Interviewer: The target is the uncharacterized N-acetyltransferase SERP0741 from Staphylococcus epidermidis: MGEVKHLQINYKTDELFADFREFGNKNLYMIEELKGQMIDASSDSPFYGIFVGNKLVARMALLDKGEVEETYFPNSNYYILLWKLEVLDTYQRRGYAKQLLNFAKENKKPIKAIARNNSKAFFLTQGFKDVATKNPEGHDILIWNP

The starting antibody Fv, numbered sequentially along each chain, is: VH: QVQLQESGPGLVKPSETLSLTCTVSGFSISNHLWHWVRQAPGKGLEWLGVINGKGISYYNTPFTSRLTISVDTSKNQFSLKLSSVTAADTAVYYCARDSQFAIRHWGQGTLVTVSS VL: EIVLTQSPDFQSVTPKEKVTITCRASQSVGTNLHWYQQKPDQSPKLLIKHISFLLSGIPSRFSGSGSGTDFTLTINSLEAEDAATYYCQQNLGFPLTFGQGTKLEIK

This is the structural model for those sequences.
Amino acid sequence: MGEVKHLQINYKTDELFADFREFGNKNLYMIEELKGQMIDASSDSPFYGIFVGNKLVARMALLDKGEVEETYFPNSNYYILLWKLEVLDTYQRRGYAKQLLNFAKENKKPIKAIARNNSKAFFLTQGFKDVATKNPEGHDILIWNP
Amino acid sequence: QVQLQESGPGLVKPSETLSLTCTVSGFSISNHLWHWVRQAPGKGLEWLGVINGKGISYYNTPFTSRLTISVDTSKNQFSLKLSSVTAADTAVYYCARDSQFAIRHWGQGTLVTVSS
Amino acid sequence: EIVLTQSPDFQSVTPKEKVTITCRASQSVGTNLHWYQQKPDQSPKLLIKHISFLLSGIPSRFSGSGSGTDFTLTINSLEAEDAATYYCQQNLGFPLTFGQGTKLEIK
Repeated sequence: MGEVKHLQINYKTDELFADFREFGNKNLYMIEELKGQMIDASSDSPFYGIFVGNKLVARMALLDKGEVEETYFPNSNYYILLWKLEVLDTYQRRGYAKQLLNFAKENKKPIKAIARNNSKAFFLTQGFKDVATKNPEGHDILIWNP
Repeated sequence: QVQLQESGPGLVKPSETLSLTCTVSGFSISNHLWHWVRQAPGKGLEWLGVINGKGISYYNTPFTSRLTISVDTSKNQFSLKLSSVTAADTAVYYCARDSQFAIRHWGQGTLVTVSS
Repeated sequence: EIVLTQSPDFQSVTPKEKVTITCRASQSVGTNLHWYQQKPDQSPKLLIKHISFLLSGIPSRFSGSGSGTDFTLTINSLEAEDAATYYCQQNLGFPLTFGQGTKLEIK
């Protein structure tokens, strides 16, 4: 099983993400906005992924937040925002999503996950809790505590 | 681009309080974790503590009784106070910004000498 | 507290040679192991995060490997500009800790 790799934000990253359903124009705008907020966008990139050969088959975004999330983590100085978790259709059910989540959990920080489509059930199997709240875009919010 | 600059007295008398300020430009201090790290002459790096933009901090165990880290968001600054200093506290003091799972951006450092 | 022990403390090396620096943690740190370079009279500079991720602008002769408690920084063809002190650092939990450092000098 391939290792989780940190993905640099550059023109090749846009091409690698092209096969992912949550990457269209909205994802490209978000990538450009993140580049504008980072000193070294390739080293501070939020994106992580797993390759099979030269093909990116799974990815997620992690933002390491050095702030208090008063609603879900009132006693923590920090948390991780996890979103854009996706495994390409033909590579699903092979442990890649679990591998990505385990990488995020190794940071030993609370995780606030933004789940869309039918990924909520997977997060629940991974020890996340449903807080019965959606973000402004209608995606479910789930949390994990170390 | 993020820039951090330490400032404060370079000479402090024994038993007094060492006081330093880190001025941050390029980013709002309210969004990240901010660290103090020191290095005695000829020695390695020693992590002192961390603070977030809301003022919640954590200190390395040997310093819990002497160290205060504070934040002033209106000035985009965070500060270090170390009380009851001795010659062992002579060091270069660095402020630094945590970004995406690592201490990423460092100030230039300022030498503080504890001497009579 | 997680103690990081580096080896060697000091190494005098010839240009173009391969250099290996090790870091051993007193307990598993997962992927939370990072490497810094500090040149004389300069601030530390992050080289590698999460064991093996090389930061942008860092030469490809640098690489990191390891798992669990045993980690390695490798410089495959040493250049004169690589003369510096190297630190491993863990951030699995507070307090954050650094290794004692490894100083490289050029013969």

Designer: All structures and binding outcomes here are computed, and none is confirmed by measurement.

Interviewer: What does heavy-chain H32T do?

Designer: His32 grazes target Gly66. Predicted binding is essentially unchanged, so histidine stays. Threonine makes the same marginal contact.

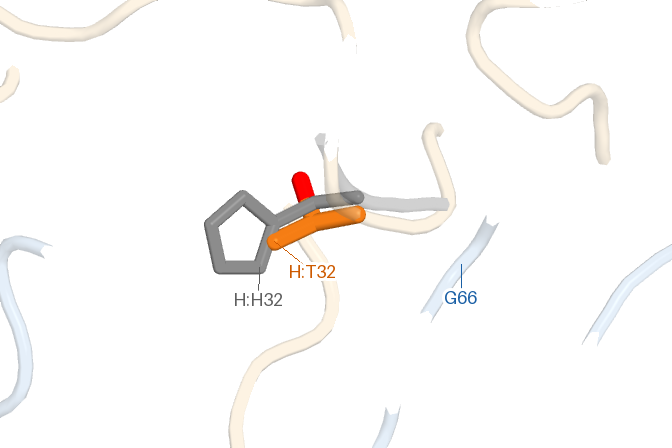
Heavy-chain H32T beside target Gly66, with the old side chain gray, the new one orange and target residues blue. Only one of the repeated predictions is pictured each time, with dashes for its possible hydrogen bonds; the description keeps to bonds found in a majority of the models.

Interviewer: And light-chain L92A?

Designer: Leu92, in CDR-L3, rests against target Lys108. The change is predicted to improve binding and enters the baseline. Alanine keeps that contact, suggesting leucine's bulk is unnecessary, while heavy-chain Asn52 gains a hydrogen bond to the target's Gly66 backbone.

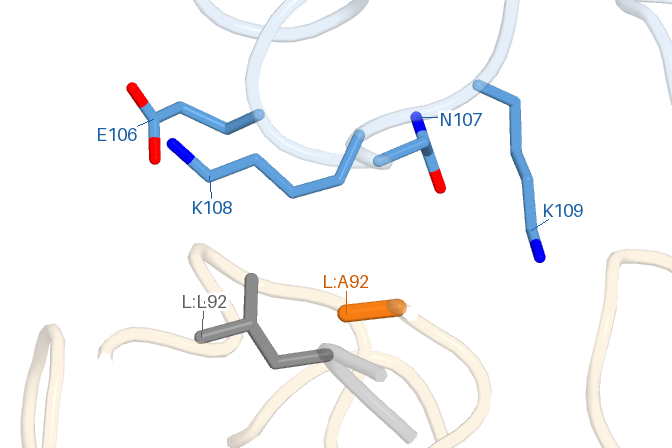
Light-chain L92A with target Glu106, Asn107, Lys108 and Lys109.

Interviewer: What about heavy-chain N52Q?

Designer: Asn52, in CDR-H2, lies against target Gly66 and makes that bond. The predicted effect is probably negative, so asparagine stays. Glutamine meets target Val68 instead, its longer side chain perhaps carrying the amide past the backbone.

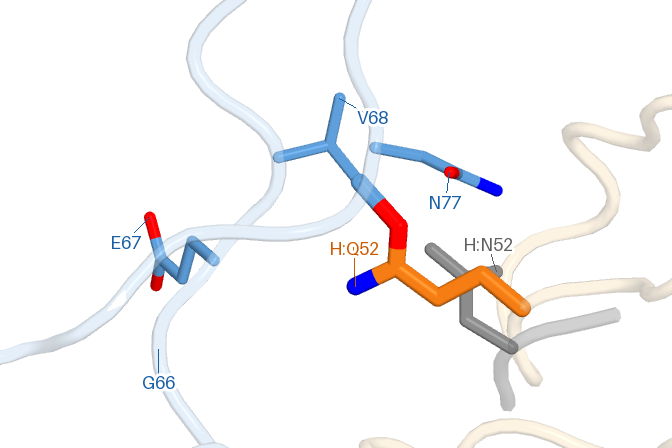
Heavy-chain N52Q with target Gly66, Val68 and Asn77.

Interviewer: How does heavy-chain D98E + light-chain L55A + light-chain L96W fare?

Designer: Asp98 hydrogen-bonds to target Tyr78 but sits near the similarly charged target Asp64. Leu55 contacts target Ser43, and Leu96 skims Tyr78. This variant is computed to be unfavorable and is dropped. Glu98 forms a salt bridge with target Lys109, neither new light-chain residue holds a contact, and the antibody shifts. No single change can take the blame.

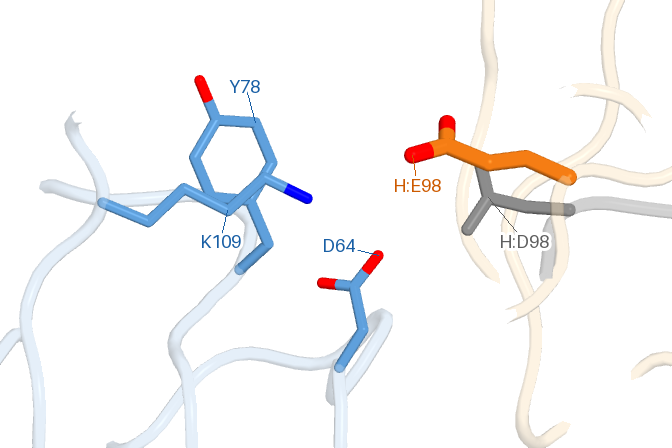
Heavy-chain D98E with target Asp64, Tyr78 and Lys109.

Interviewer: And light-chain L55A alone?

Designer: Leu55 touches target Ser43 from CDR-L2. The predicted effect is neutral, and the baseline stands. Alanine gives up that contact, which therefore seems dispensable.

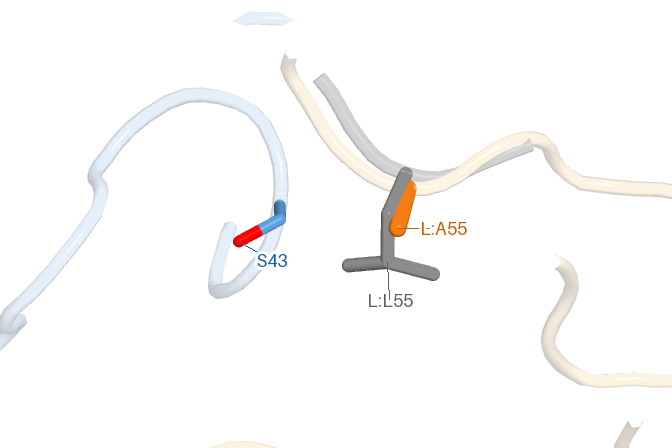
Light-chain L55A with target Ser43.

Interviewer: What happens with heavy-chain S99N?

Designer: Ser99, in CDR-H3, hydrogen-bonds to target Asp44. The change is strongly disfavored by the calculation, so serine remains. No reliable binding arrangement emerges, leaving no contacts to explain why.

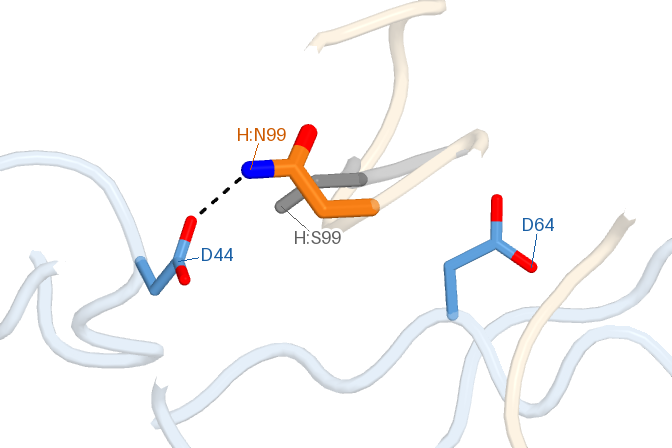
Heavy-chain S99N with target Asp44 and Asp64.

Interviewer: And light-chain G30W?

Designer: Gly30, in CDR-L1, lightly brushes target Glu106 and Lys108. Tryptophan is expected to reduce affinity sharply and is dropped. The complex cannot be modelled with confidence; perhaps the ring lacks room, or the loop needs glycine's flexibility.

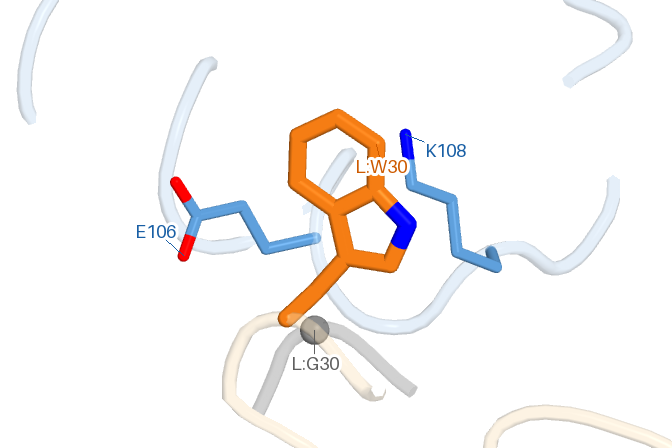
Light-chain G30W with target Glu106 and Lys108.

Interviewer: What about heavy-chain H32Y + heavy-chain I56Q + light-chain T31I?

Designer: In this baseline, His32 grazes target Gln37, Ile56 contacts target Val68 and Asn77, and Thr31 lies against target Glu106, their backbones hydrogen-bonded. The predicted effect is positive, making this variant the baseline.

Tyr32 bonds to the target's Gln37 backbone and meets its Ile39. Gln56 adds hydrogen bonds with target Val68, Glu70 and Tyr78. Ile31 keeps the backbone bond and extends across the target helix to Phe103 and Asn107. Both polar bonding and added packing could contribute.

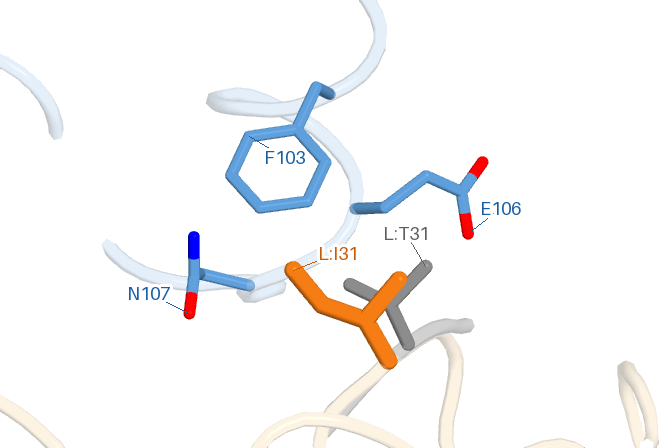
Light-chain T31I with target Phe103, Glu106 and Asn107.

Interviewer: How does light-chain V29Y do?

Designer: Val29 only just reaches target Glu106. The change is predicted to impair binding, so valine stays. Tyrosine merely skims target Glu106 and Lys108, and the antibody repositions. Its bulk may disturb the loop without adding useful contact.

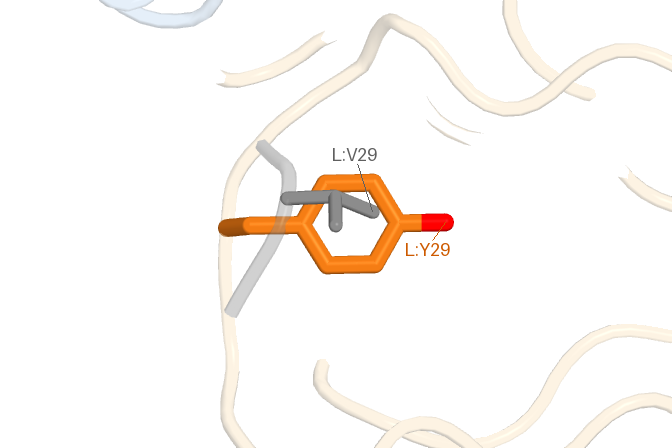
Close-up of light-chain V29Y.

Interviewer: What about the reversion, light-chain I31T?

Designer: Ile31 covers target Phe103, Glu106 and Asn107. Reverting is computed to be unfavorable, and isoleucine remains. Threonine hydrogen-bonds to Glu106 but loses Phe103 and Asn107. With this position isolated, nonpolar packing appears to suit the helix better than a hydroxyl does.

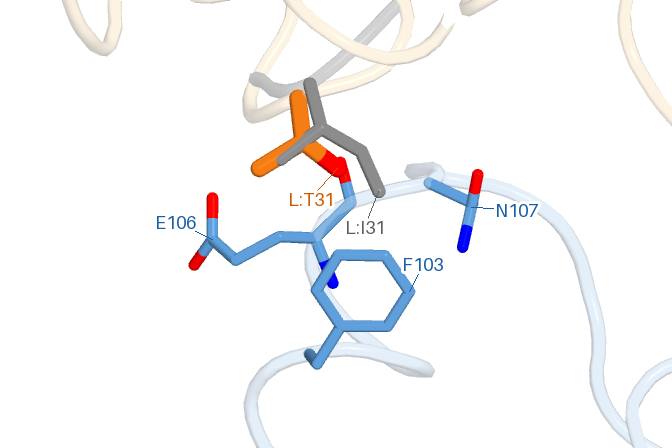
Light-chain I31T with target Phe103, Glu106 and Asn107.

Interviewer: And heavy-chain S57V?

Designer: Ser57 makes glancing contact with target Tyr78. Valine is expected to reduce affinity and is not kept. It finds no stable partner, and neighboring heavy-chain Gln56 loses its backbone bond to Tyr78 and its packing against target Val68. The branched side chain may distort CDR-H2.

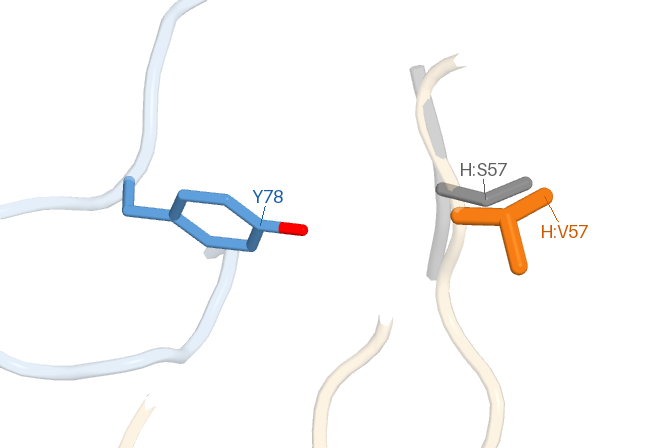
Heavy-chain S57V with target Tyr78.

Interviewer: What comes of heavy-chain F101A + light-chain I31S + light-chain K49Q?

Designer: Phe101 nestles among target Leu62, Asp64, Ile80 and Asn107, and Ile31 covers the helix. Framework Lys49 bonds to the target's Ser43 backbone and pairs with its Asp44. The predicted effect is strongly negative, so the baseline holds. No dependable complex emerges. Lost packing and charge are plausible causes, but cannot be separated.

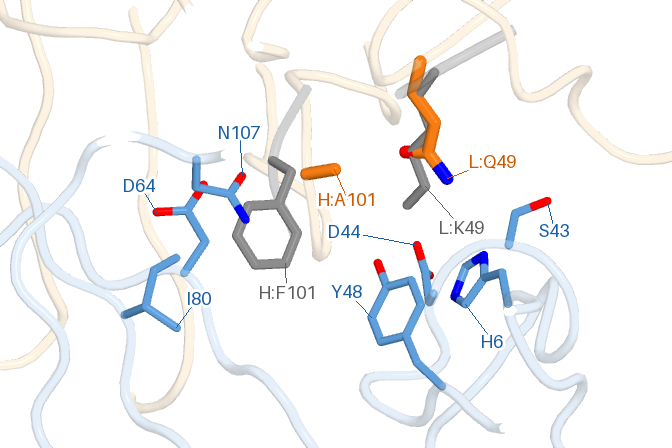
Heavy-chain F101A + light-chain K49Q with target Ser43, Asp44, Asp64, Ile80 and Asn107.

Interviewer: And heavy-chain F101M by itself?

Designer: Besides occupying that site, Phe101 bonds through its backbone to target Asp64. Methionine is predicted to impair binding severely and is dropped. The antibody's placement becomes uncertain. Since methionine is also hydrophobic, the site likely needs the ring's flat, rigid shape.

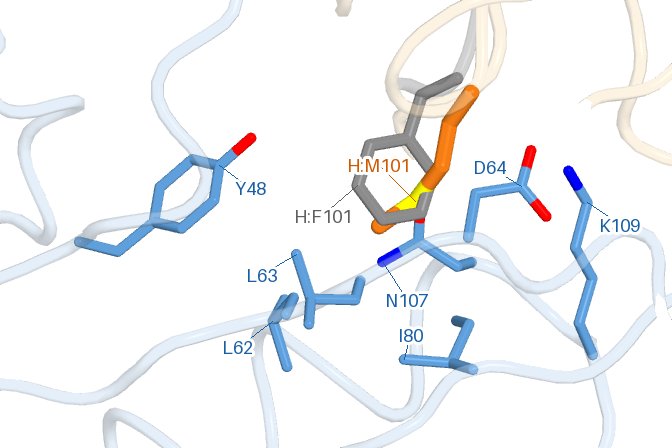
Heavy-chain F101M with target Leu62, Asp64, Ile80 and Asn107.

Interviewer: What does heavy-chain S99R do?

Designer: It replaces the serine bonded to target Asp44. Expected affinity stays about level, so serine is retained. Arginine lies along target Met38 and Asp44 and bonds to the target's Gln37 backbone. Size alone therefore cannot explain the asparagine result.

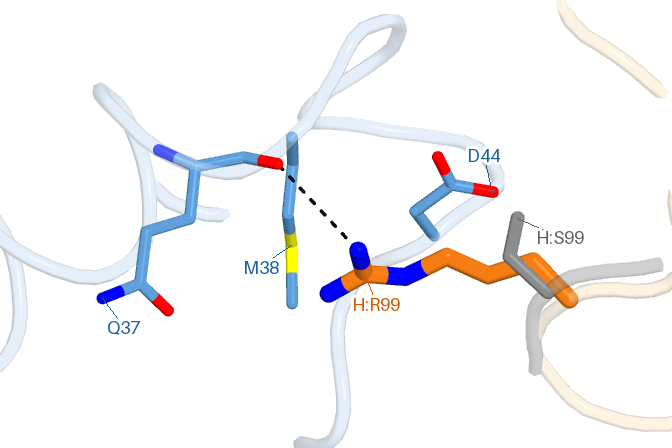
Heavy-chain S99R with target Gln37, Met38 and Asp44.

Interviewer: And heavy-chain Y58N?

Designer: Tyr58 bonds to the target's Ser76 backbone and leans on its Tyr78. The calculation shows no real preference, and tyrosine stays. Asparagine hydrogen-bonds to target Asn77, which may offset the lost contacts.

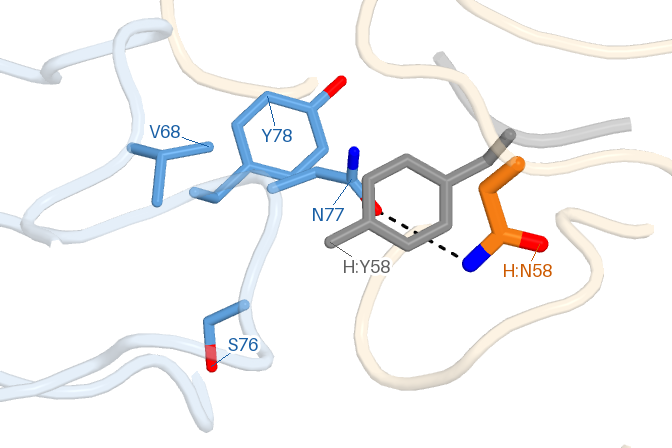
Heavy-chain Y58N with target Ser76, Asn77 and Tyr78.

Interviewer: How about heavy-chain D98E alone?

Designer: Asp98 still sits near the negative charge of target Asp64. The change is expected to enhance affinity and joins the baseline. Glutamate also lies near Asp64, but forms a salt bridge with target Lys109, probably thanks to its extra reach. The earlier combination may thus have suffered from light-chain L96W or from interplay between changes, though its baseline differed.

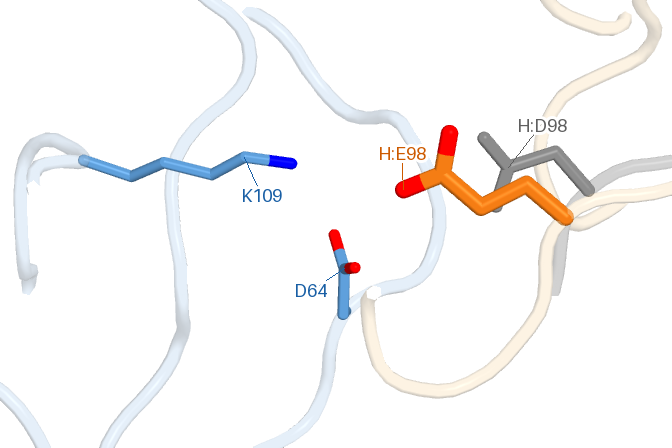
Heavy-chain D98E with target Asp64 and Lys109.

Interviewer: And heavy-chain L33V?

Designer: Leu33, in CDR-H1, contacts target Gly66 and Tyr78. Predicted binding hardly moves, so leucine remains. Valine retains only Tyr78, apparently enough here.

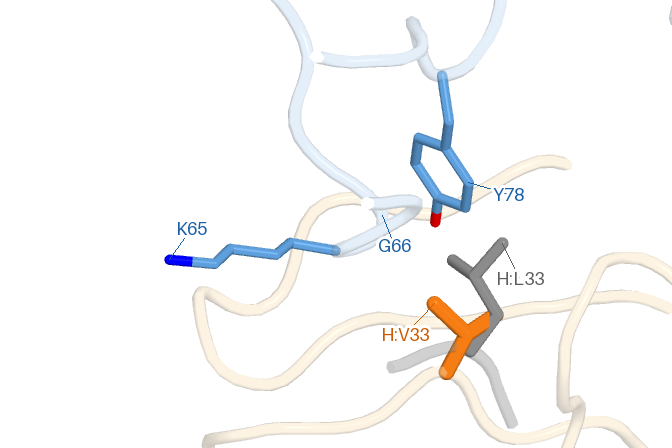
Heavy-chain L33V with target Lys65, Gly66 and Tyr78.

Interviewer: Which variant is best overall?

Designer: The one carrying heavy-chain H32Y + I56Q + D98E and light-chain T31I + L92A, predicted to bind far better than the start: VH: QVQLQESGPGLVKPSETLSLTCTVSGFSISNYLWHWVRQAPGKGLEWLGVINGKGQSYYNTPFTSRLTISVDTSKNQFSLKLSSVTAADTAVYYCARESQFAIRHWGQGTLVTVSS VL: EIVLTQSPDFQSVTPKEKVTITCRASQSVGINLHWYQQKPDQSPKLLIKHISFLLSGIPSRFSGSGSGTDFTLTINSLEAEDAATYYCQQNAGFPLTFGQGTKLEIK

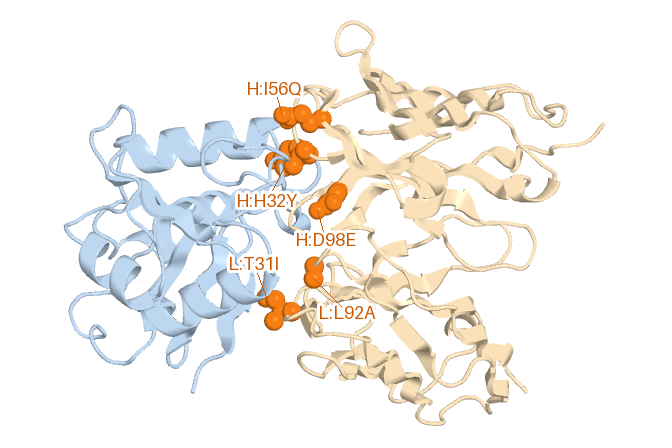
The final complex, with the target pale blue, the antibody pale orange and side chains that differ from the start as orange spheres.

Interviewer: What does this target want from a binder?

Designer: The predictions favor a CDR-H3 with an aromatic anchor, heavy-chain Phe101, against target Leu62, Asp64, Ile80 and Asn107. Complementary charges flank it: heavy-chain Glu98 reaches target Lys109, while heavy-chain Arg97 and Arg104 pair with target Asp44 and Asp40.

On the light chain, they favor nonpolar Ile31 against the target helix and small Ala92 beside target Lys108. On the heavy chain, Asn52, Gln56 and Tyr58 hydrogen-bond to the target loops around Gly66 and Tyr78, with the shorter amide probably preferable at 52 and some latitude at 33 and 58.

They argue against large rings at light-chain 29 and 30 and, on the heavy chain, against valine at 57, asparagine at 99 and giving up the ring at 101.